# Tuning a minibinder against a polymerase beta nucleotidyltransferase domain

The target is a polymerase beta nucleotidyltransferase domain-containing protein from candidate phyla bacteria.

Target sequence: MNKKPTIKQKDIQAIVKKIAENYKPEKIYLFGSFAWGKPTYDSDVDLFIIKQTNKDRLSRDIEVQRIIKGILPVDSLVYTPNEVESRLGLGDFFIQDIINKGKIIYERTT

Starting minibinder: MSIDELIEFEEKLIRHFDYQDADGLQFALKELARGVASGDVEAALESVEKLKKFLELVEKSSAGASEELEKIFKKMYELIRKMREEVEKLQ

Modelled complex:
């Protein structure tokens, strides 16, 4: 216990389960170094969350961070389905990369 | 290193845009900072190139930009060039 624990896939899955249960998003992608890169000891877990909501960006971020409660170093982005569609229409290749190269780790069933 | 100036000018830039326009740029800058801090030259060089590409996307979406925005873009491109040179010297 003399060093920071390595973030494992099980740890990511547990946090995603908490977000799914308490925030009830449509879909969650894992992106960044844990999905397509080489995570280091200091890497944050990057989550892209698709949630139908009328709340502003800050409110979305606060809700998600309250659920996580600092258990893992997570950077989250919360977009609505319409915002994702709009950004893809604008040619936003950051969003394209997440959708095409990211890992779907949660998807709400109909 | 130029990374601190890049962070400063990114903050000036994003005041002119919706948060969503800036997310890719902010992510690329975070990855560059991580690569530099870890001494991973290959990752840092890749992040510098992505930062440039995201800056180009943001500039393209700002067609008809003000003189102020043009100055910020010019400075950021200069800093990206300097950052690439700094990272290359670490090889």
């Amino acid at each position: 216990m003399n060093k920071k624990p390595t973030i494992k896939q099980k740890d990511i899955q547990a946090i995603v389960k908490k977000i799914a249960e308490n925030y009830k998003p449509e879909k969650i992608y894992l992106f960044g170094s844990f999905a397509w890169g080489k995570p280091t000891y200091d890497s944050d877990v990057d989550l892209f969350i698709i949630k139908q909501t009328n709340k502003d960006r800050l409110s979305r971020d606060i809700e998600v961070q309250r659920i996580i409660k600092g258990i893992l170093p997570v950077d989250s982005l919360v977009y609505t389905p319409n915002e994702v569609e709009s950004r893809l229409g604008l040619g936003d290749f950051f969003i394209q990369d997440i959708i095409n190269k990211g890992k779907i780790i949660y998807e709400r069933t109909t | 290193m130029s990374i601190d100036e890049l962070i400063e000018f990114e903050e000036k830039l994003i005041r002119h845009f919706d948060y969503q326009d800036a997310d890719g740029l902010q992510f690329a800058l975070k990855e560059l900072a991580r690569g530099v801090a870890s001494g991973d030259v290959e990752a840092a060089l890749e992040s510098v190139e992505k930062l440039k590409k995201f800056l180009e996307l943001v500039e393209k979406s700002s067609a008809g930009a003000s003189e102020e925005l043009e100055k910020i873009f010019k400075k950021m491109y200069e800093l990206i060039r300097k950052m690439r040179e700094e990272v290359e010297k670490l090889q």

All structures and outcomes here were predicted by computer, and none was measured.

1. Arg34Gln, in the binder's second helix, scored about level with the starting design, which remained the parent. Arginine had touched the target's Ser43 and formed a salt bridge with Asp44, while glutamine found no lasting partner. That bridge apparently contributed little.

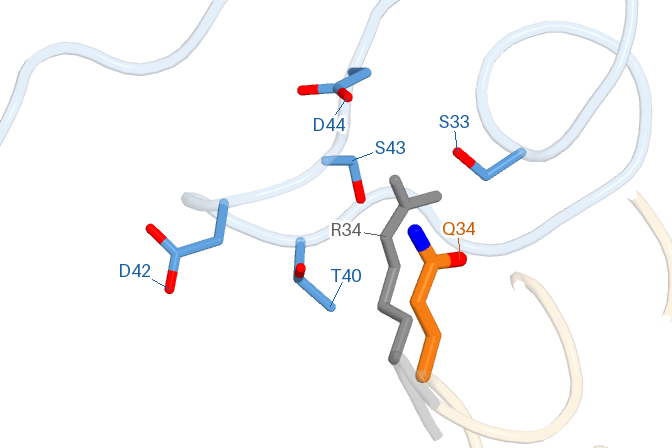
Arg34Gln near the target's Ser43 and Asp44, with the old side chain in gray, the new one in orange and target residues in blue. Throughout, dashed lines are the polar contacts of just the one model drawn; the text goes by what most predictions agree on, which may be fewer bonds.

2. With Phe54Leu, in the third helix, predicted binding was stronger, and this mutant became the parent. Phenylalanine had rested against the target's Phe93 and Phe94, whereas leucine touched only Phe94. A smaller hydrophobic side chain may fit more comfortably beside those rings.

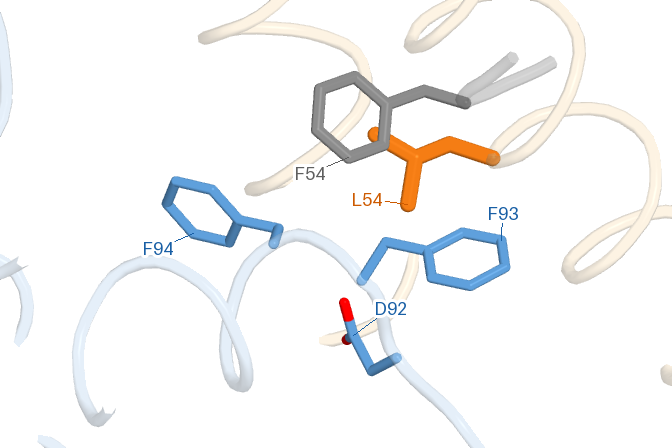
Phe54Leu beside the target's Asp92, Phe93 and Phe94.

3. Ala37Lys and Lys53Arg together ranked higher, and both were carried forward. In the second helix, Lys37 reached a target loop that alanine had not, forming a salt bridge with Asp42. In the third, Arg53 lay against the target's Phe93 as lysine had. Elsewhere, the binder's Asp23 left Phe94, and its Lys50 moved away from the target's Asp97 and Lys101. This mutant alone could not show which swap mattered.

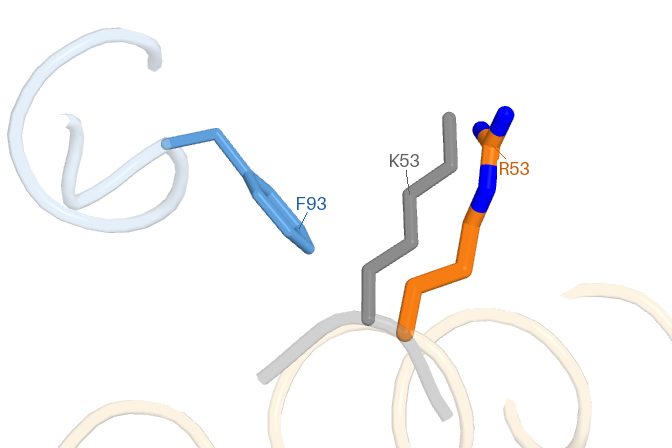
Lys53Arg next to the target's Phe93.

4. Arg53Leu sent computed binding down and was dropped. Leucine still touched the target's Phe93, and the binder's Lys50 returned to Asp97 and the similarly charged Lys101. A longer, more flexible side chain may lie across the ring better.

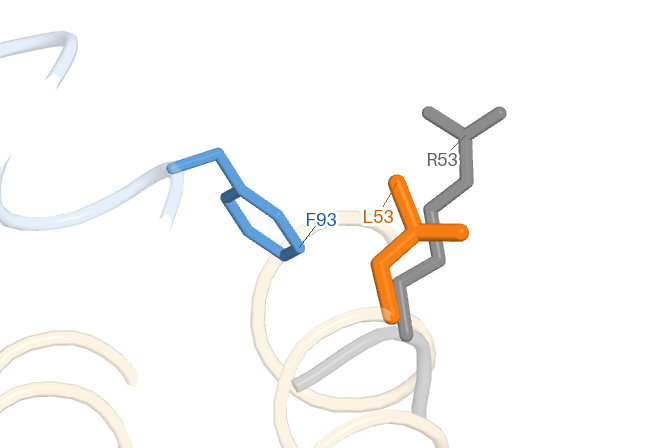
Arg53Leu next to the target's Phe93.

5. The pair Lys50Glu and Leu54Tyr, both in the third helix, scored below the parent. Lys50 had only grazed the target's Phe93, and glutamate put a negative charge near Asp97. Leu54, which in this parent leaned on Phe93, gave way to a ring touching both Phe93 and Phe94. Charge repulsion, extra bulk or both could have been responsible.

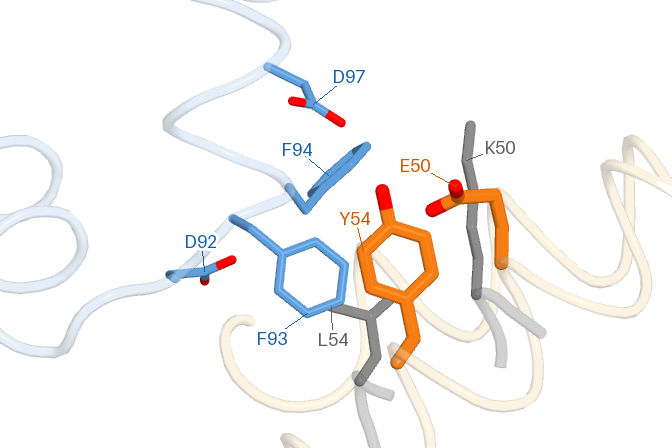
Lys50Glu and Leu54Tyr with the target's Phe93, Phe94 and Asp97.

6. Arg53Lys left predicted binding essentially unchanged, so the parent kept its arginine. Either long, basic side chain could rest on the target's Phe93. Since this undid half of mutant 3 at no clear cost, that gain probably came from the binder's Lys37.

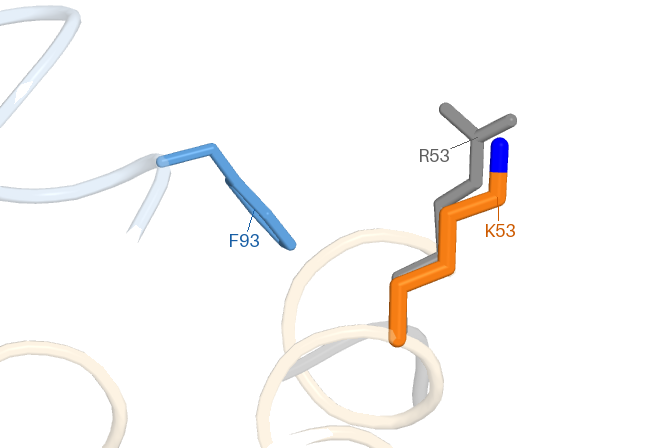
Arg53Lys against the target's Phe93.

7. Combining Tyr19Leu with Arg53Val gave a mutant that ranked lower. Leu19, in the second helix, kept tyrosine's contact with the target's Arg57, and Val53 stayed on Phe93. A penalty for short valine would agree with the leucine result at position 53, but the two swaps could not be separated.

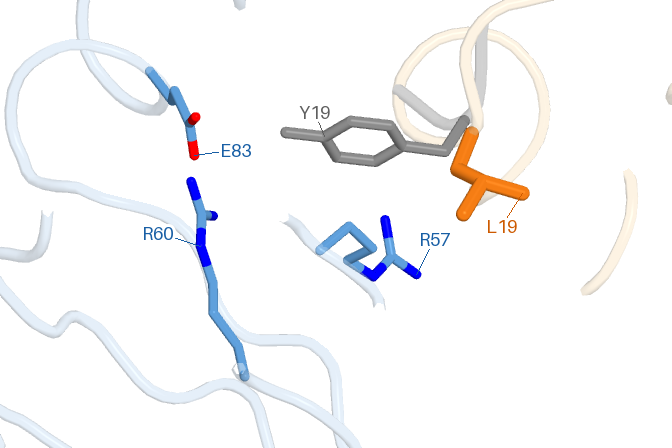
Tyr19Leu near the target's Arg57, Arg60 and Glu83.

8. On its own, Leu54Tyr was expected to hurt binding. Tyrosine added the target's Phe94 to leucine's contact with Phe93, and the binder's Asp23 also met Phe94. As with the original phenylalanine, a ring here touched more but fared worse, perhaps through crowding. This swap may explain at least part of mutant 5's loss.

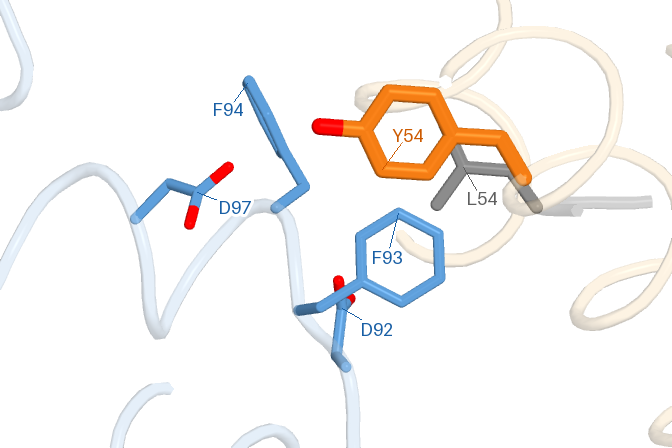
Leu54Tyr alongside the target's Phe93 and Phe94.

9. Predicted binding was far weaker with Phe27Val. From the second helix, phenylalanine had nestled among the target's Phe31, Gly32, Trp36 and Phe94, and valine reached only Phe94. The large ring seems to anchor the binder in an aromatic patch that a small side chain cannot fill.

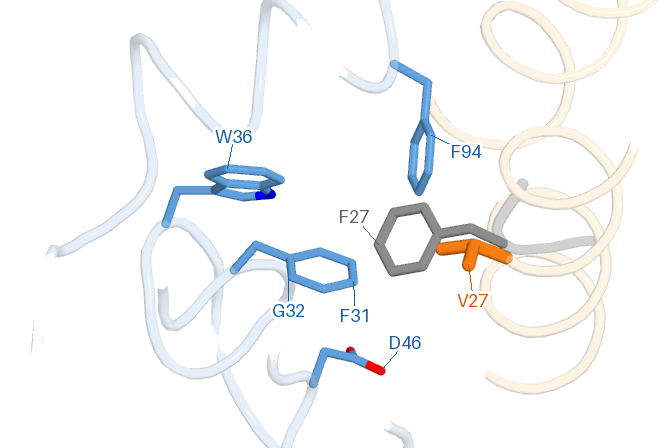
Phe27Val among the target's Phe31, Gly32, Trp36 and Phe94.

10. Tyr19Asp scored above the parent and took its place. Like tyrosine, aspartate sat against the target's Arg57. No salt bridge appeared, so the contacts alone did not explain the gain, though a negative charge near arginine is plausibly favorable.

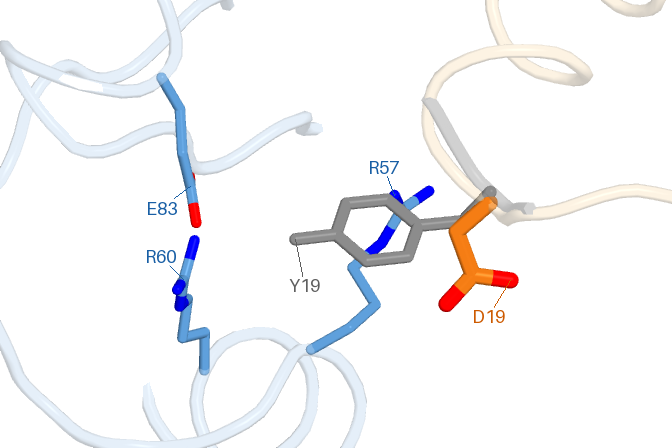
Tyr19Asp near the target's Arg57, Arg60 and Glu83.

11. Phe27Lys with Lys30Glu ranked far lower. The mutant could not be placed reliably on the target, leaving its contacts unknown. In the parent, Phe27 filled the aromatic patch, and Lys30, a helical turn away, formed salt bridges with the target's Asp46 and Asp75. A charge among rings and an acid facing acids could each have done damage.

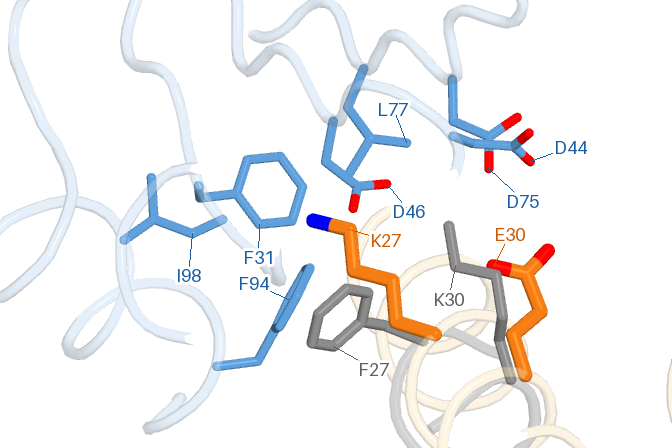
Phe27Lys and Lys30Glu laid onto the parent's pose, near the target's Phe31, Asp46, Asp75 and Phe94.

12. Computed binding held about steady with Lys30His and Arg53Met, and neither was kept. Histidine gave up the salt bridges to the target's Asp46 and Asp75, while long, flexible methionine stayed on Phe93. New hydrogen bonds involving backbone atoms linked the binder's Gln20 to Arg87 and its Arg34 to Lys38. Either the lost bridges mattered little or other changes made up for them.

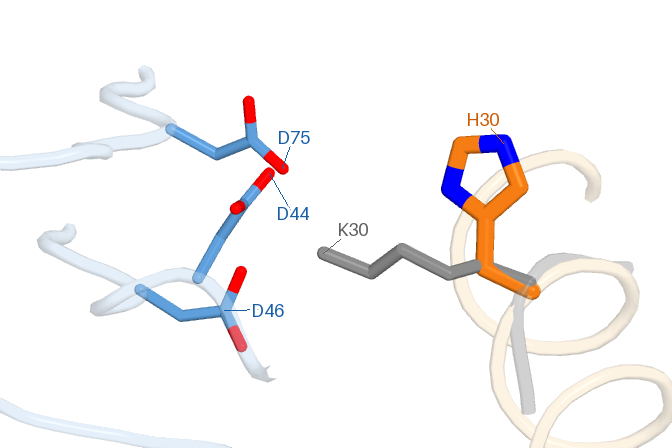
Lys30His facing the target's Asp44, Asp46 and Asp75.

13. Asp19His weakened predicted binding. Histidine still touched the target's Arg57, but without a negative charge to complement it. In the third helix, the binder's Leu57 also lost contact with the target's Gly91.

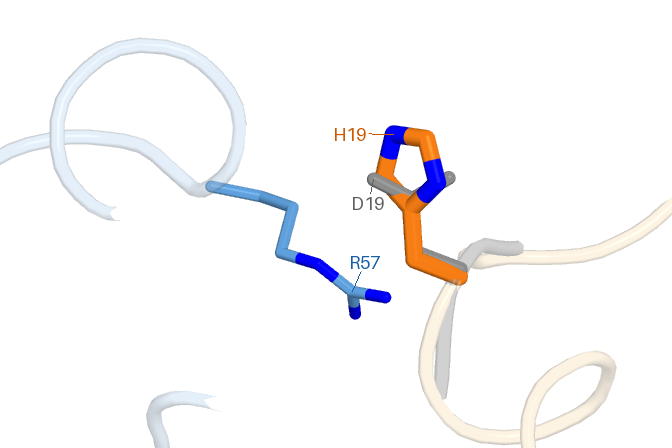
Asp19His beside the target's Arg57.

14. Leu54Tyr, now in the parent carrying Asp19, scored below that parent too. The ring again spanned the target's Phe93 and Phe94. The binder's Leu57 shifted from Gly91 to Phe93, and its Glu31 came close to the target's Asp46, an unfriendly pairing of acids. The extra bulk may have nudged the binder out of position.

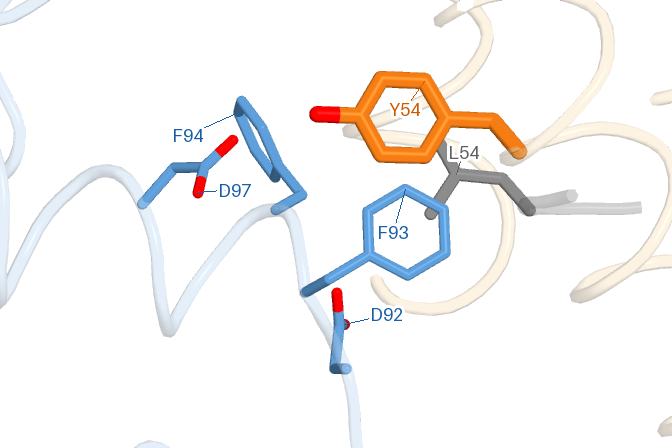
Leu54Tyr with the target's Asp92, Phe93 and Phe94.

15. After Gly24Leu, in the second helix, computed binding fell sharply. Glycine had just brushed the target's Phe94. Leucine pressed against it, and the binder's Phe27 lost hold of Gly32 and Trp36. The added side chain probably acted as a wedge, keeping the anchor from seating fully.

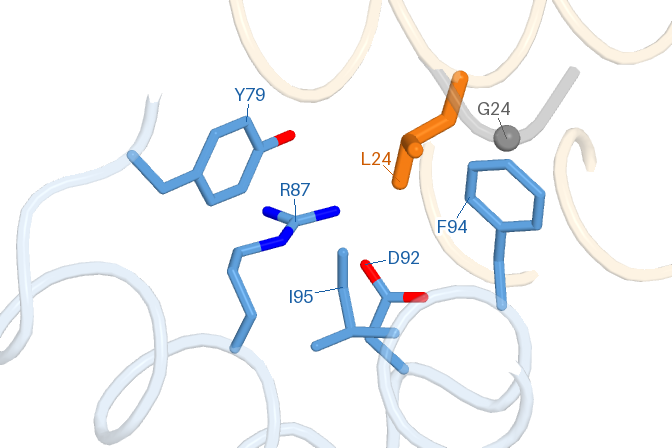
Gly24Leu near the target's Tyr79, Arg87 and Phe94.

16. Together, Gln20Lys and Lys37Pro, both in the second helix, were expected to hurt. Lys20 kept glutamine's contacts with the target's Tyr79, Glu83 and Arg87, trading a hydrogen bond to Glu83 for a salt bridge. Proline, which tends to disrupt helices, lost the bridge to Asp42. The binder's Asp19 gained a bridge to Arg57, but its Leu57 left Gly91 and Asp92. Losing Lys37 was a plausible cause, though neither swap was tested alone.

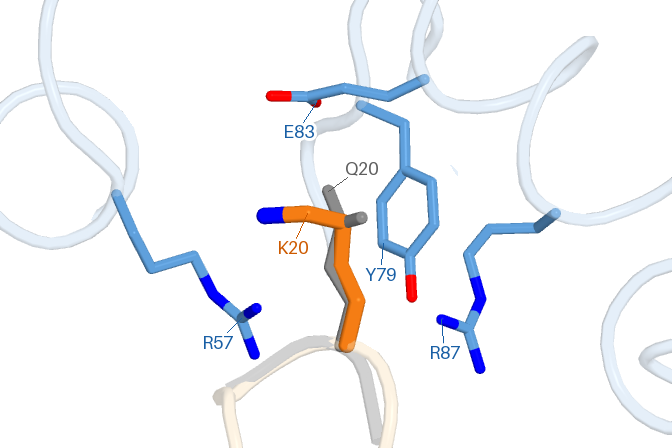
Gln20Lys among the target's Tyr79, Glu83 and Arg87.

17. Asp19Ser ranked far below the parent. Serine stayed against the target's Arg57 and even hydrogen-bonded to it, while the binder's Leu57 left Gly91 and its Glu31 approached Asp46. Since aspartate outdid tyrosine, histidine and serine, charge probably mattered more here than small size or a hydrogen bond.

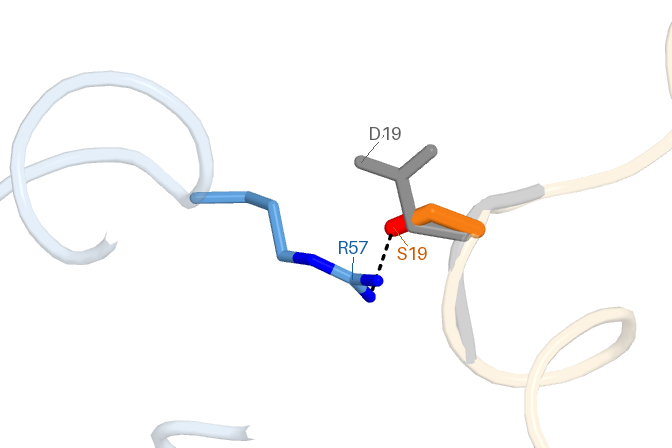
Asp19Ser beside the target's Arg57.

18. Leu54Ile made predicted binding much weaker. Both isomers touched the target's Phe93, so the contacts offered no explanation. Isoleucine branches closer to the backbone, which may suit this spot or the helix poorly.

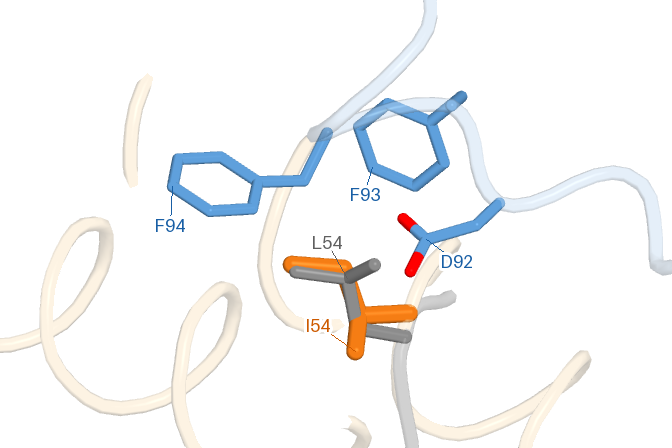
Leu54Ile near the target's Asp92, Phe93 and Phe94.

The best design was mutant 10, carrying Tyr19Asp, Ala37Lys, Lys53Arg and Phe54Leu. It scored far above the starting design, and its interface was predicted with confidence.

Final sequence: MSIDELIEFEEKLIRHFDDQDADGLQFALKELARGVKSGDVEAALESVEKLKRLLELVEKSSAGASEELEKIFKKMYELIRKMREEVEKLQ

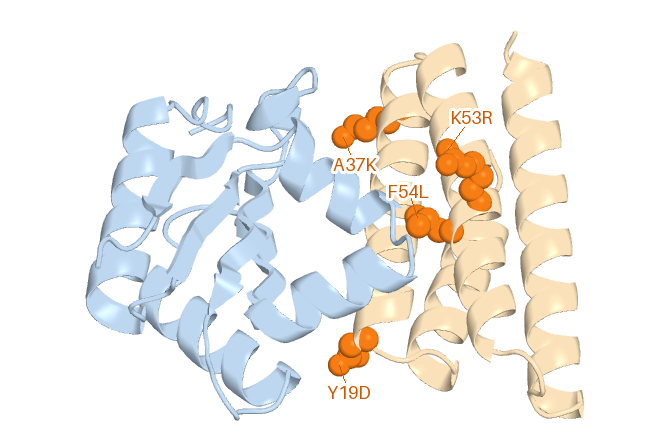
The final complex, with the target in pale blue, the binder in pale orange and side chains that differ from the start as orange spheres.

Against this target, the predictions favor a binder built around phenylalanine at position 27, seated among the target's Phe31, Gly32, Trp36 and Phe94, with glycine at 24 leaving room for a close approach. Near the target's Phe93, they favor leucine at 54 over phenylalanine, tyrosine or isoleucine, and a long side chain such as arginine or lysine at 53.

Around that core, they favor aspartate at 19 beside the target's Arg57 and, by inference, lysine at 37 reaching Asp42. The binder's Arg34 appeared dispensable, and its Lys30 could be replaced in one double mutant. Its Gln20, Asp21 and Asp23 made polar contacts with the target's Glu83, Arg87, Arg57 and Tyr79, and its Leu57 lay along Gly91 and Asp92, but none of these four was tested alone.

The predictions argue against shrinking residue 27, adding bulk at 24 or 54, and removing the charge at 19. On weaker evidence from paired swaps, they also discourage acids at 30 and 50, near the target's aspartates, and proline at 37.